# Reading an Interface: A Minibinder on a DUF1349 Domain

The starting design is a 94-residue minibinder that meets its target with one loop and the helix after it, helix 3. The target is a DUF1349 domain-containing protein from a Chloroflexota bacterium. Every structure and every binding outcome here is computed; nothing has been measured.

Target sequence: MAIVNKETRTIRTDHWQFLLEGDRSASWDVDDVGSQLTTGRAVSTLSGFVVGTGRLWGDTRVELEIHDQTPVLDRQGWDAVSEGEMTTRDQAVEIYAPETAGTNNVWRVALAPGQYRWALLAAGLDSVADDIGGVGDDWYRIIIWPGR

Starting design: SEILLRRIDEVLEAVEENEAVQEFINEHGGGRYSFMPKNEEEMIPYQIDQRSLVLEALERRLEAAGEPDEELEEEIEEIIEEIEELLEEVEELQ

Folding the sequences together gives this model.
């Protein structure tokens, strides 16, 4: 098992959301995203996923790990764990809040096109004191590895 | 500031009275993760809803403040202006 890329960024989430997307040409045609995020922490799309956060408008810490093999996921100590699949077509994945969709103001991380699995792990969710600000210890880890 | 609180109420009322914006927001339901904009036409109502929610939160802070808070008031004014601009943009889509 090896991590081939690991990056950490603070992204500004809006409307309690951020996304990871591996195909800029894809249409985000997922019905009831808001309802599904209420029952789960992340919702699959075809080429990525949407994450529900606790911050209406604010900086959110996100770690991205790209692995070359299936990781061993230790679910202990996390407030939420979600998993899914995605098919990417770009030479990268992009992480962004909905308001910056389709712009050059996104976090872009190299990833060859292909079939992948992902996991979203969330921690510190109960520590968020304010919807609009930076107070709290909430953060997210995204892990991506080759599918099948 | 009493004047700023009234200005907040006026812009939020304008949002609530805008049928195109309200229809779009209601179509996606209420609540925390209410919707994800799918295209540019949905982006404008999304931005209005986002800023309205922020403005409501900032209003609560303004009402709770025991002293004038210049940074808070400047932030509120900026959000109000953005909402007003977006309301004009939504009219152009019609």
């Amino acid at each position: 098992m090896a991590i081939v890329n690991k990056e950490t960024r603070t992204i500004r989430t809006d409307h309690w959301q951020f996304l990871l997307e591996g195909d800029r040409s894809a249409s985000w045609d997922v019905d009831d995203v808001g309802s599904q995020l209420t029952t789960g922490r992340a919702v699959s799309t075809l080429s990525g996923f949407v994450v529900g956060t606790g911050r209406l408008w604010g900086d959110t810490r996100v770690e991205l790990e790209i692995h070359d093999q299936t990781p061993v996921l230790d679910r202990q100590g996390w407030d939420a764990v979600s998993e899914g699949e995605m098919t990417t077509r770009d030479q990268a994945v992009e992480i962004y809040a909905p308001e910056t969709a389709g712009t050059n103001n996104v976090w872009r991380v190299a990833l060859a096109p292909g079939q992948y699995r992902w996991a979203l792990l969330a921690a510190g969710l109960d520590s968020v004191a304010d919807d609009i600000g930076g107070v709290g210890d909430d953060w997210y880890r995204i892990i991506i590895w080759p599918g099948r | 500031s009493e004047i700023l609180l009234r200005r907040i109420d006026e812009v939020l009322e304008a949002v609530e009275e805008n049928e195109a914006v309200q229809e779009f927001i209601n179509e996606h339901g209420g609540g925390r993760y209410s919707f994800m904009p799918k295209n540019e036409e949905e982006m404008i109502p999304y931005q209005i809803d986002q800023r309205s929610l922020v403005l409501e939160a900032l209003e609560r802070r303004l009402e709770a403040a025991g002293e004038p808070d210049e940074e808070l008031e400047e932030e509120i004014e900026e959000i109000i202006e953005e909402i007003e601009e977006l309301l004009e943009e939504v009219e152009e889509l019609q």

Both chains are numbered from 1 in the sequences shown, so the text always says which chain a residue belongs to.

In the starting model, the binder's loop, residues 32 to 38, lies against the target's Trp16, Gly34, Leu37 and Thr38. Binder Tyr33 is central there, also hydrogen bonding to the target's Arg41 and the backbone of its Thr53. Binder Lys38 forms a salt bridge with target Asp29.

Helix 3 covers the rest. Its Tyr46 and Gln50 sit by the target's Asp14 and His15, its Arg51 pairs with target Glu99, and its Leu53 and Val54 lie over target Leu56. Near the end of the contact, binder Arg61 pairs with target Asp130.

## Round 1: Met36Ala/Tyr46His

What happens when loop residue 36 becomes smaller and helix residue 46 swaps one ring for another?

Result: Met36Ala/Tyr46His is less likely to bind, by the model, so the starting design remains the best design so far. Ala36 still touches target Leu19 and also reaches Pro98. His46 stays on target His15 and Pro98 and hydrogen bonds to His15, but the tyrosine's hydrogen bond to Asp14 is gone. Alanine's smaller greasy surface may be part of the cost, though the paired replacements cannot be separated.

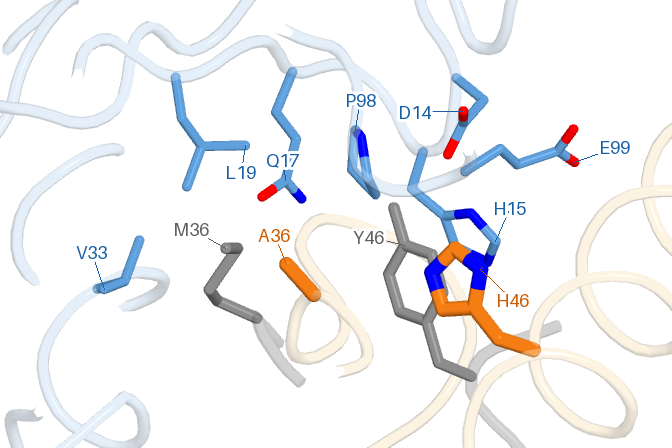
Close-up of Met36Ala and Tyr46His near target residues Asp14, His15, Leu19 and Pro98, with the old side chains gray, the new ones orange and the target's residues blue. Only one of the repeated predictions is pictured each time, with dashes for its possible hydrogen bonds; a bond that most other predictions lack is treated as absent in the text.

## Round 2: Tyr33Phe/Gln50Lys

Does the loop need the hydroxyl of Tyr33, and can helix position 50 carry a positive charge?

Result: Predicted affinity decreases sharply with Tyr33Phe/Gln50Lys, and the starting design is kept. Phe33 still packs against target Trp16, Gly34, Leu37 and Thr38, but the side-chain hydrogen bonds to Arg41 and Thr53 disappear. Lys50 gains a salt bridge with target Glu99 while giving up contact with Trp57 and the hydrogen bond to the His15 backbone. A likely factor is that phenylalanine has no hydroxyl to replace those lost bonds; how much Lys50 contributes is unknown.

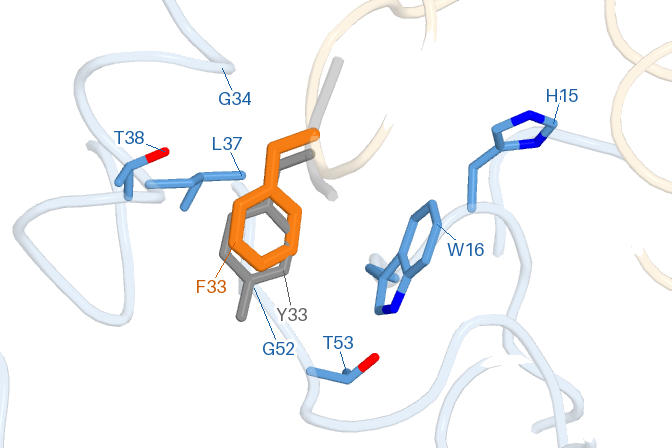
Close-up of Tyr33Phe near target residues Trp16, Gly34, Leu37, Thr38 and Thr53.

## Round 3: Asp49Glu/Arg61Lys

What if two charged helix residues are exchanged for others of the same charge?

Result: Asp49Glu/Arg61Lys is predicted to be neutral, and the starting design stays in place. Glu49 keeps the hydrogen bond to target His15 and adds packing there. Lys61 keeps the salt bridge with target Asp130 and the contact with Ile132, losing only the hydrogen bond to that residue's backbone. Conserved charge at both positions plausibly explains why so little changes.

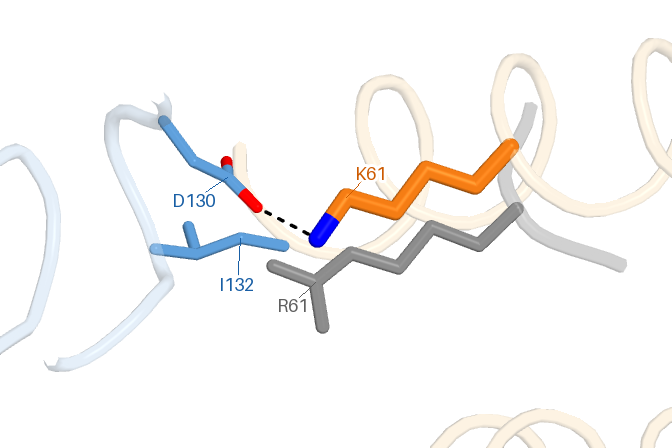
Close-up of Arg61Lys near target residues Asp130 and Ile132.

## Round 4: Tyr46Pro/Asp49Glu

Can helix position 46 take a proline, with glutamate again at position 49?

Result: By the model, Tyr46Pro/Asp49Glu binds about as well as the best design so far, which is not replaced. The pose shifts. Pro46 keeps contact with target His15, now with a hydrogen bond from its own backbone, but leaves Asp14 and Pro98. Glu49 has no steady contact. Elsewhere, binder Met43 reaches target Pro98 and binder Gln50 reaches Leu56, while the hydrogen bonds of Ser34 to His15 and Gln47 to Glu99 are lost. These gains may offset the losses, but the contacts do not prove it.

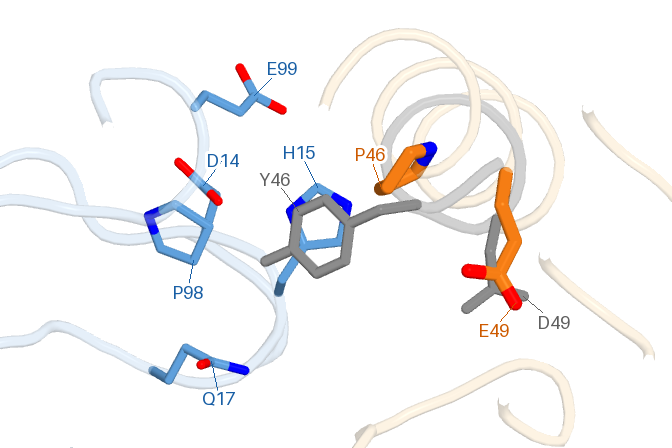
Close-up of Tyr46Pro and Asp49Glu near target residues Asp14, His15, Pro98 and Glu99.

## Round 5: Arg32Lys/Tyr46Asn

How does the interface respond to lysine at the start of the loop and a short polar residue at helix position 46?

Result: Arg32Lys/Tyr46Asn is expected to reduce affinity, so the starting design carries on. Lys32 still packs on target Trp16 but loses the hydrogen bond that the arginine's backbone made to His15. Asn46 holds on to His15 and lets go of Asp14 and Pro98. Asparagine's smaller surface may matter, yet Pro46 gave up the same two residues without a predicted penalty, so this cannot be the whole account.

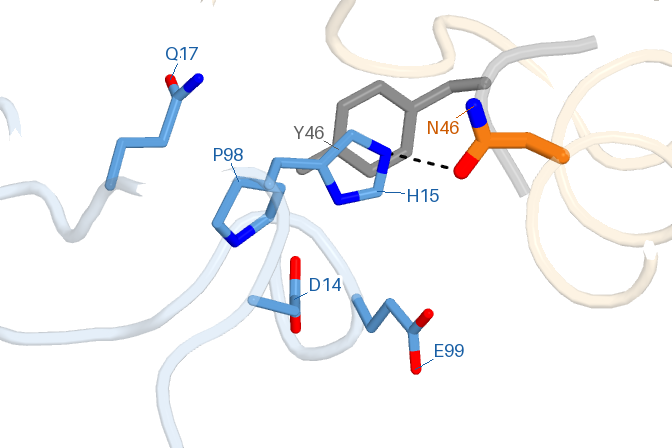
Close-up of Tyr46Asn near target residues Asp14, His15, Pro98 and Glu99.

## Round 6: Val54His/Leu58Pro

What becomes of the greasy stretch of helix 3 when position 54 turns polar and position 58 becomes proline?

Result: No clear change in predicted affinity follows from Val54His/Leu58Pro, and the starting design is retained. Val54 had rested on target Leu56, Trp57 and Ile132; His54 keeps only Trp57. Pro58 loses the leucine's contact with Ile132. Meanwhile binder Arg60 gains a salt bridge with target Asp130. That new charge pairing could compensate for the lost greasy contact, though this remains a guess.

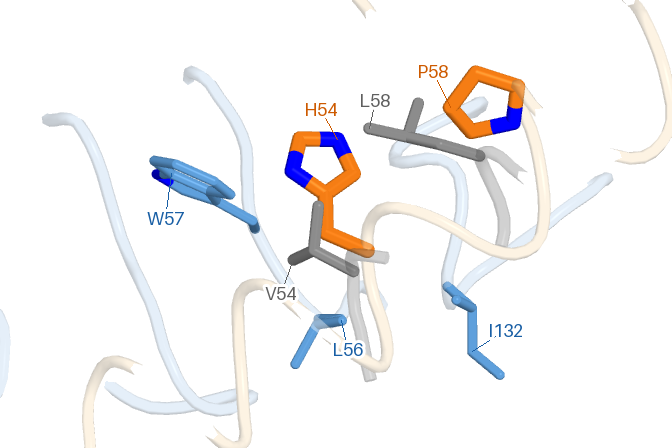
Close-up of Val54His and Leu58Pro near target residues Leu56, Trp57 and Ile132.

## Round 7: Leu58Val/Arg61Tyr

Can the far end of the contact use a smaller greasy residue at 58 and an aromatic one at 61?

Result: The model expects Leu58Val/Arg61Tyr to bind less well, leaving the starting design as the best so far. Neither new side chain keeps a steady contact. Leu58 had touched target Ile132, while Arg61 had paired with Asp130 and hydrogen bonded to the Ile132 backbone. Tyrosine lacks arginine's positive charge and so cannot replace the salt bridge, a probable contributor to the loss.

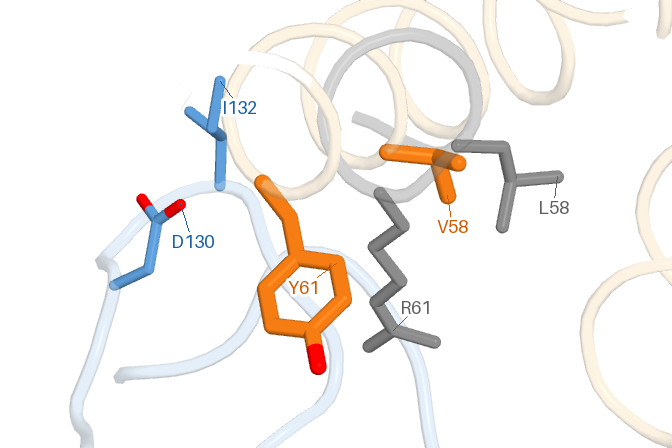
Close-up of Arg61Tyr and Leu58Val near target residues Asp130 and Ile132.

## Round 8: Pro37Tyr/Tyr46Gln

What if the loop gains an aromatic residue at 37 while helix position 46 loses one?

Result: Pro37Tyr/Tyr46Gln is predicted to be deleterious, and the starting design is kept once more. The pose shifts. Tyr37 moves from target Pro98 to Leu19 and Trp28, and Gln46 touches His15 only through a backbone hydrogen bond. Binder Gln50 gains contacts with Leu56 and Glu99, but the hydrogen bonds of Ser34 and Asp49 to His15 are lost. Glutamine has no aromatic surface to replace tyrosine's packing, which may contribute.

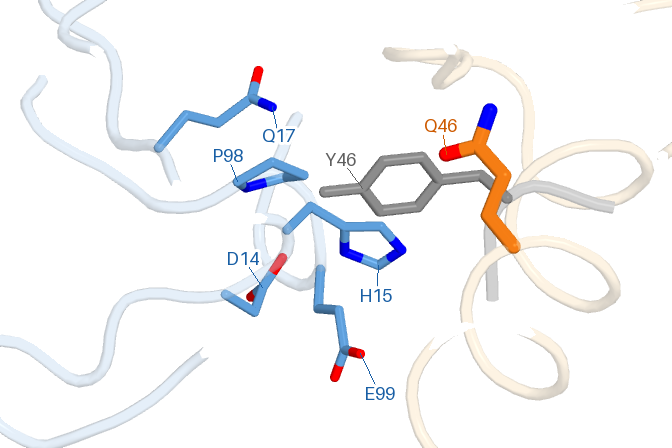
Close-up of Tyr46Gln near target residues Asp14, His15, Pro98 and Glu99.

## Round 9: Tyr46Trp/Arg51Lys

Would a larger aromatic residue suit position 46, with lysine in place of arginine at 51?

Result: Tyr46Trp/Arg51Lys is less likely to bind than the starting design, by the model, and is not carried forward. Trp46 still packs on target His15 and Pro98 and adds a backbone hydrogen bond to His15, but it loses Asp14. Lys51 keeps the salt bridge with Glu99 and drops the contact with Trp57. With so much packing preserved, the contacts do not clearly explain the decline.

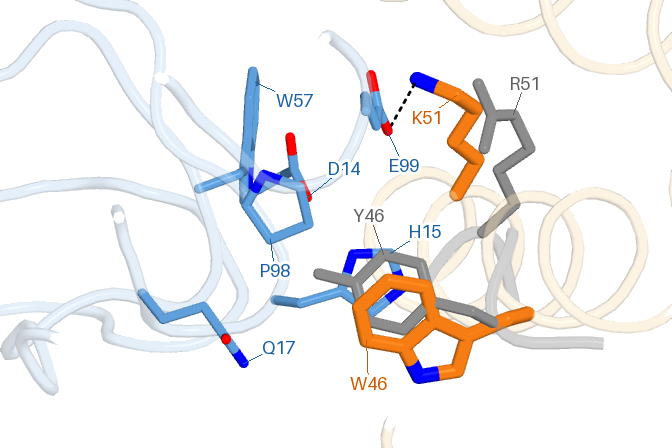
Close-up of Tyr46Trp and Arg51Lys near target residues Asp14, His15, Trp57, Pro98 and Glu99.

## Round 10: Met36Ile/Leu53Lys

What do a branched greasy residue in the loop and a charged residue in mid-helix do?

Result: Predicted affinity increases with Met36Ile/Leu53Lys, which becomes the best design so far. Ile36 keeps target Leu19 and adds Val50. Lys53 still lies along Trp16 and Leu56, giving up only His15. Binder Tyr46 gains a hydrogen bond to Gln17, and binder Arg32 one to the Thr53 backbone, although Arg32 now sits near the like-charged Arg41. The added greasy contact at Val50 may help; the share owed to Lys53 is not isolated.

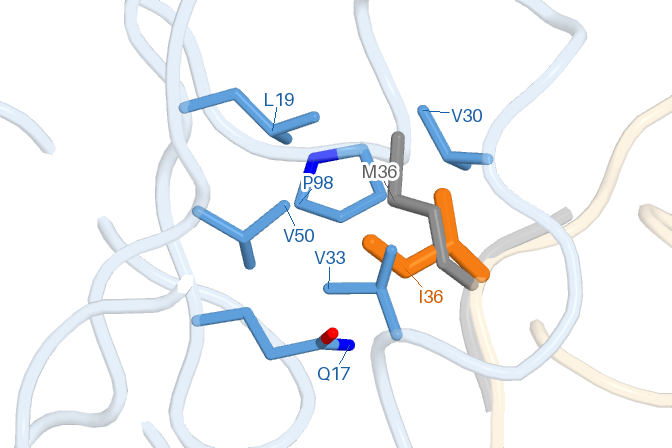
Close-up of Met36Ile near target residues Gln17, Leu19, Val50 and Pro98.

## Round 11: Gln50Asp/Arg51Lys

Starting now from the design with Ile36 and Lys53, can position 50 take a negative charge, with lysine at 51?

Result: Gln50Asp/Arg51Lys is expected to reduce affinity greatly, so the Round 10 design is kept. Gln50 had packed on target Asp14, His15 and Leu56 and hydrogen bonded to the His15 backbone. Asp50 keeps only the His15 packing and sits close to Asp14. Lys51 retains the salt bridge with Glu99. Repulsion between two negative charges, Asp50 and target Asp14, is a reasonable suspect.

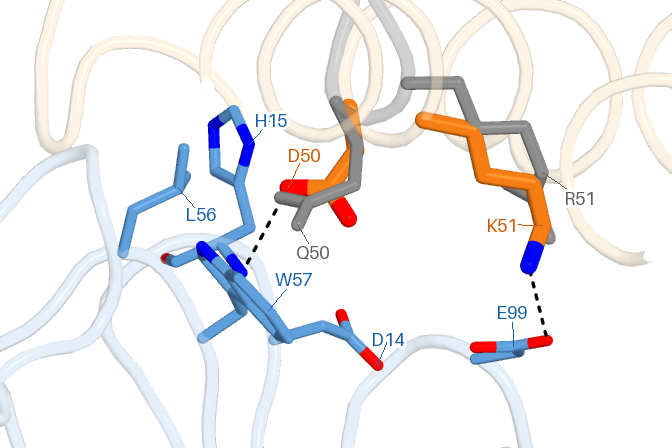
Close-up of Gln50Asp and Arg51Lys near target residues Asp14, His15, Leu56, Trp57 and Glu99.

## Round 12: Arg32Leu/Arg61Ile

Are the arginines at 32 and 61 replaceable by greasy side chains?

Result: Arg32Leu/Arg61Ile is predicted to be strongly deleterious, and the Round 10 design remains the one to beat. Leu32 has no steady contact, whereas Arg32 had packed on target Trp16, paired with Asp131 and hydrogen bonded to the Thr53 backbone. Ile61 only grazes Asp130, and the arginine's hydrogen bond to the Gly133 backbone is gone. Removing two positive charges from an acidic part of the target probably hurts, but the pair does not show which loss weighs more.

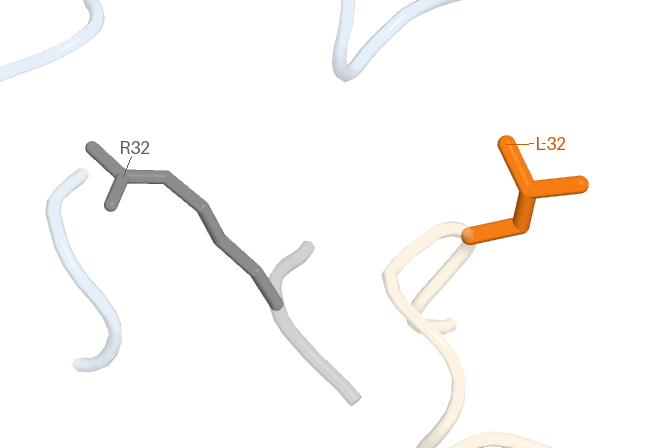
Close-up of Arg32Leu, with the old binder laid onto the new pose and no target residue close enough to be drawn.

## Round 13: Phe35Asn/Ala57Arg

What if the loop exchanges an aromatic residue for a polar one at 35, and the helix gains a positive charge at 57?

Result: Phe35Asn/Ala57Arg is predicted to be beneficial and becomes the best design so far. Asn35 hydrogen bonds to the backbone of target Val33, replacing a hydrogen bond from the phenylalanine's backbone to Gln17. Ala57 had touched only Ile132; Arg57 covers Leu56, Asp131 and Ile132 and forms a salt bridge with Asp131. The new pairing of opposite charges is a natural candidate for the gain, though Asn35 may share in it.

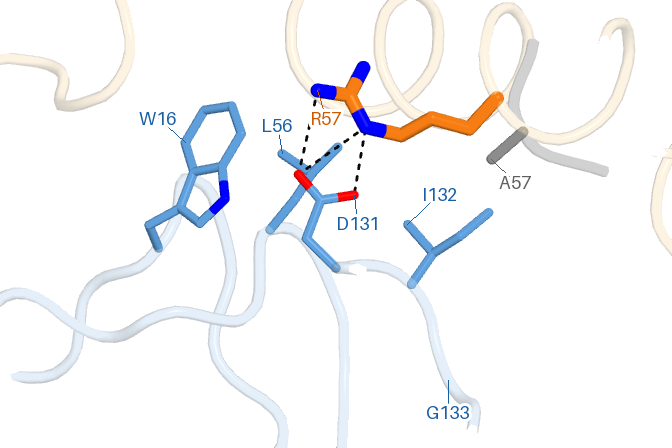
Close-up of Ala57Arg near target residues Trp16, Leu56, Asp131, Ile132 and Gly133.

## Round 14: Met43Tyr/Gln50Val

With Asn35 and Arg57 now in place, how does helix 3 take a tyrosine at 43 and a small greasy residue at 50?

Result: The model predicts a large drop in affinity for Met43Tyr/Gln50Val, and the Round 13 design is retained. Tyr43 keeps contact with target Glu99 and adds a hydrogen bond to its backbone. Val50 packs on His15 and Trp57 but loses Asp14 and the hydrogen bonds that Gln50 made to His15 and the Leu56 backbone. Valine's side chain cannot hydrogen bond, which may explain part of the drop.

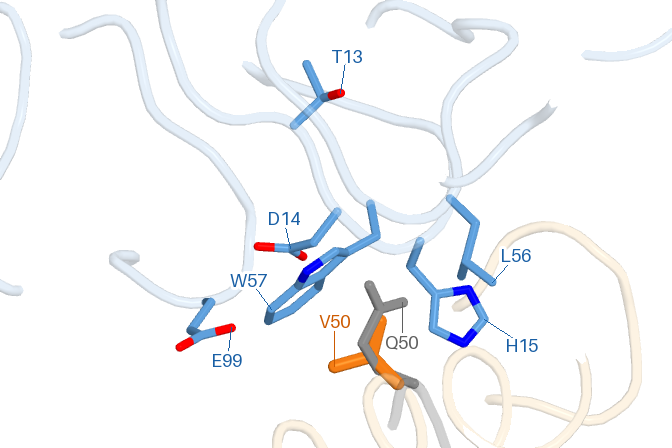
Close-up of Gln50Val near target residues Asp14, His15, Leu56, Trp57 and Glu99.

## Round 15: Ser34Ala/Lys38Glu

Does the loop depend on the serine hydroxyl at 34 or the positive charge at 38?

Result: Ser34Ala/Lys38Glu is predicted to be roughly neutral, so the Round 13 design stays. Ala34 keeps the packing on target His15 and the backbone hydrogen bond to Gln17, neither of which requires a hydroxyl. Lys38 had made only slight contact with Trp28 and Asp29; Glu38 packs on Trp28 and hydrogen bonds to Ser27 and the Trp28 backbone. Preserved backbone bonding at 34 fits the small effect.

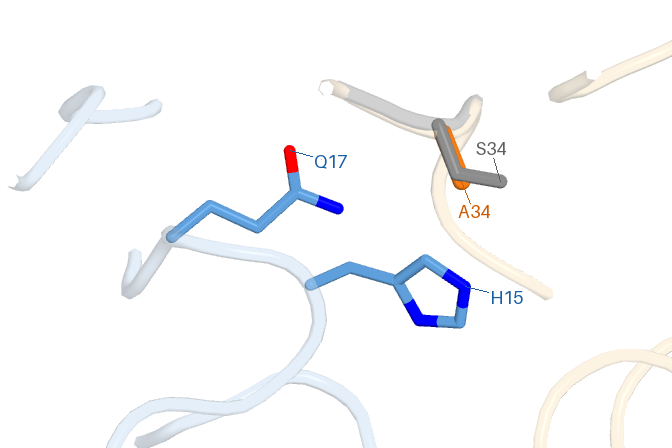
Close-up of Ser34Ala near target residues His15 and Gln17.

## Round 16: Arg51Gln/Arg57Glu

What if position 51 loses its charge and position 57 reverses it?

Result: Arg51Gln/Arg57Glu is much less likely to bind, by the model, and the Round 13 design holds its place. Before the change, Arg51 paired with target Glu99 and packed on Trp57, while Arg57 paired with Asp131. Afterward the model gives no reliable placement, so new contacts cannot be read. A glutamate facing the target's acidic Asp131 would be expected to repel it, consistent with the outcome.

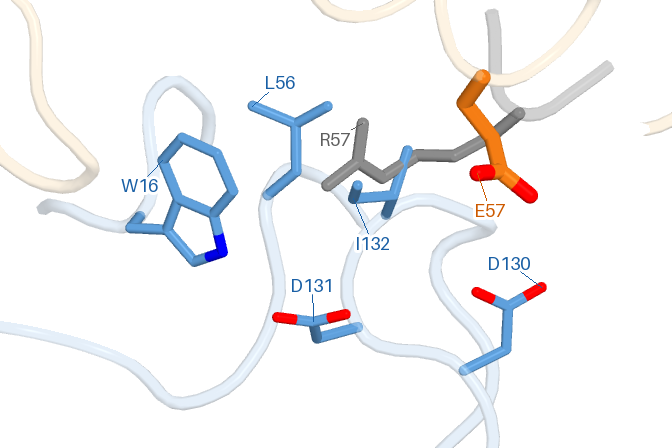
Close-up of Arg57Glu near target residues Leu56, Asp130, Asp131 and Ile132.

## Round 17: Gln50Tyr/Val54Met

Can the middle of helix 3 use a large aromatic residue at 50 and a longer greasy one at 54?

Result: Gln50Tyr/Val54Met is expected to enhance affinity and becomes the best design so far. Tyr50 gives up the glutamine's hydrogen bonds but packs across target Asp14, His15, Leu56, Trp57 and Glu99. Met54 keeps Leu56 and Trp57 and releases Ile132. Elsewhere, binder Asn35 now hydrogen bonds to the Val30 backbone, and binder Arg57 reaches target Trp57. Tyrosine's broad aromatic surface probably helps, with any benefit from Met54 unresolved.

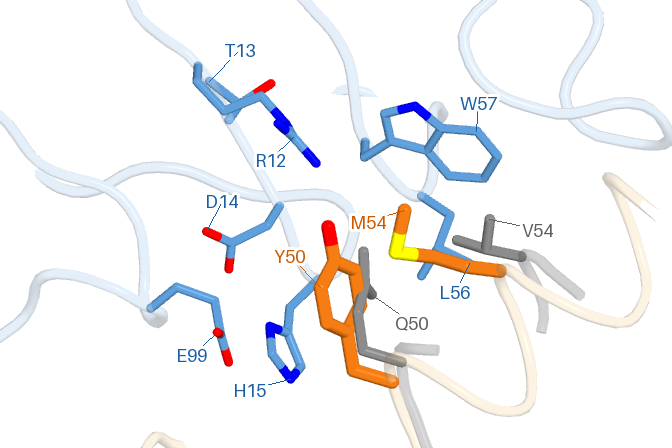
Close-up of Gln50Tyr and Val54Met near target residues Asp14, His15, Leu56, Trp57 and Glu99.

## Round 18: Arg57Trp/Arg61His

With Tyr50 and Met54 carried forward, can aromatic rings stand in for the arginines at 57 and 61?

Result: Predicted affinity decreases with Arg57Trp/Arg61His, so the Round 17 design is kept. The binder's new Trp57 packs on target Trp57, Ile132, Gly133 and Val135 and hydrogen bonds to Asp130, but the arginine's salt bridge with Asp130 is lost. His61 has no steady contact, where Arg61 had hydrogen bonded to the backbones of Ile132 and Gly133. Tryptophan's lack of charge may outweigh its added packing.

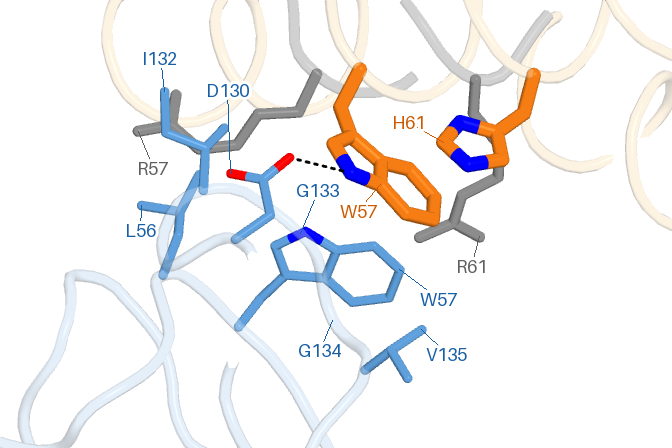
Close-up of Arg57Trp and Arg61His near target residues Trp57, Asp130, Ile132, Gly133 and Val135.

## The best design overall

The overall best is the Round 17 design, predicted to bind far better than the start. It combines Phe35Asn, Met36Ile, Gln50Tyr, Leu53Lys, Val54Met and Ala57Arg.

Final design: SEILLRRIDEVLEAVEENEAVQEFINEHGGGRYSNIPKNEEEMIPYQIDYRSKMLERLERRLEAAGEPDEELEEEIEEIIEEIEELLEEVEELQ

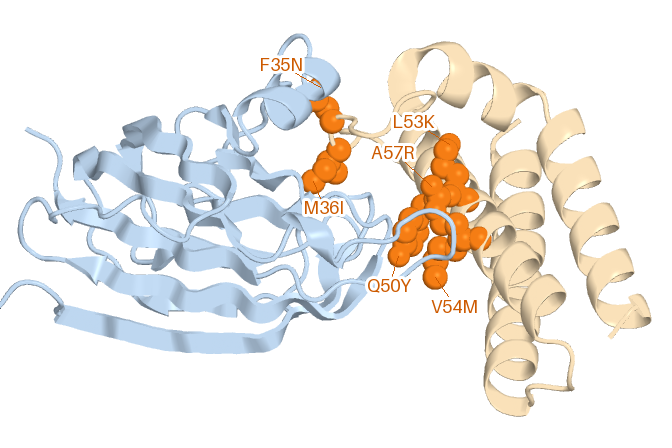
The whole final complex, with the target pale blue, the binder pale orange and the side chains that differ from the start shown as orange spheres.

## What this target wants from a binder

The predictions favor a broad aromatic side chain at binder position 50, against target Asp14, His15, Leu56 and Trp57. Tyrosine appears in an improved pair, while lysine, aspartate and valine each appear in a much weaker one. Tyrosine also looks worth keeping at 33 and 46, though proline at 46 came out neutral in its pair.

They favor positive charge where helix 3 meets the target's acidic Asp130 and Asp131. Arginine suits position 57, and glutamate or tryptophan there came with losses. At 61, lysine was tolerated, but tyrosine, isoleucine and histidine all came in weaker pairs. Arginine is also the safer choice at 32, and a positive charge at 51 can pair with target Glu99.

A bulky greasy residue suits loop position 36, near target Leu19: isoleucine came with a gain, alanine with a loss. Asparagine at 35, lysine at 53 and methionine at 54 all belong to improved pairs, but none was tested alone. Positions 34, 38 and 49 appear more forgiving.

What to avoid, then, is negative charge at 50 or 57, and loss of positive charge at 32 or 61. Because every round changed two residues together, these lessons are best treated as well-grounded suspicions, to be tested one replacement at a time.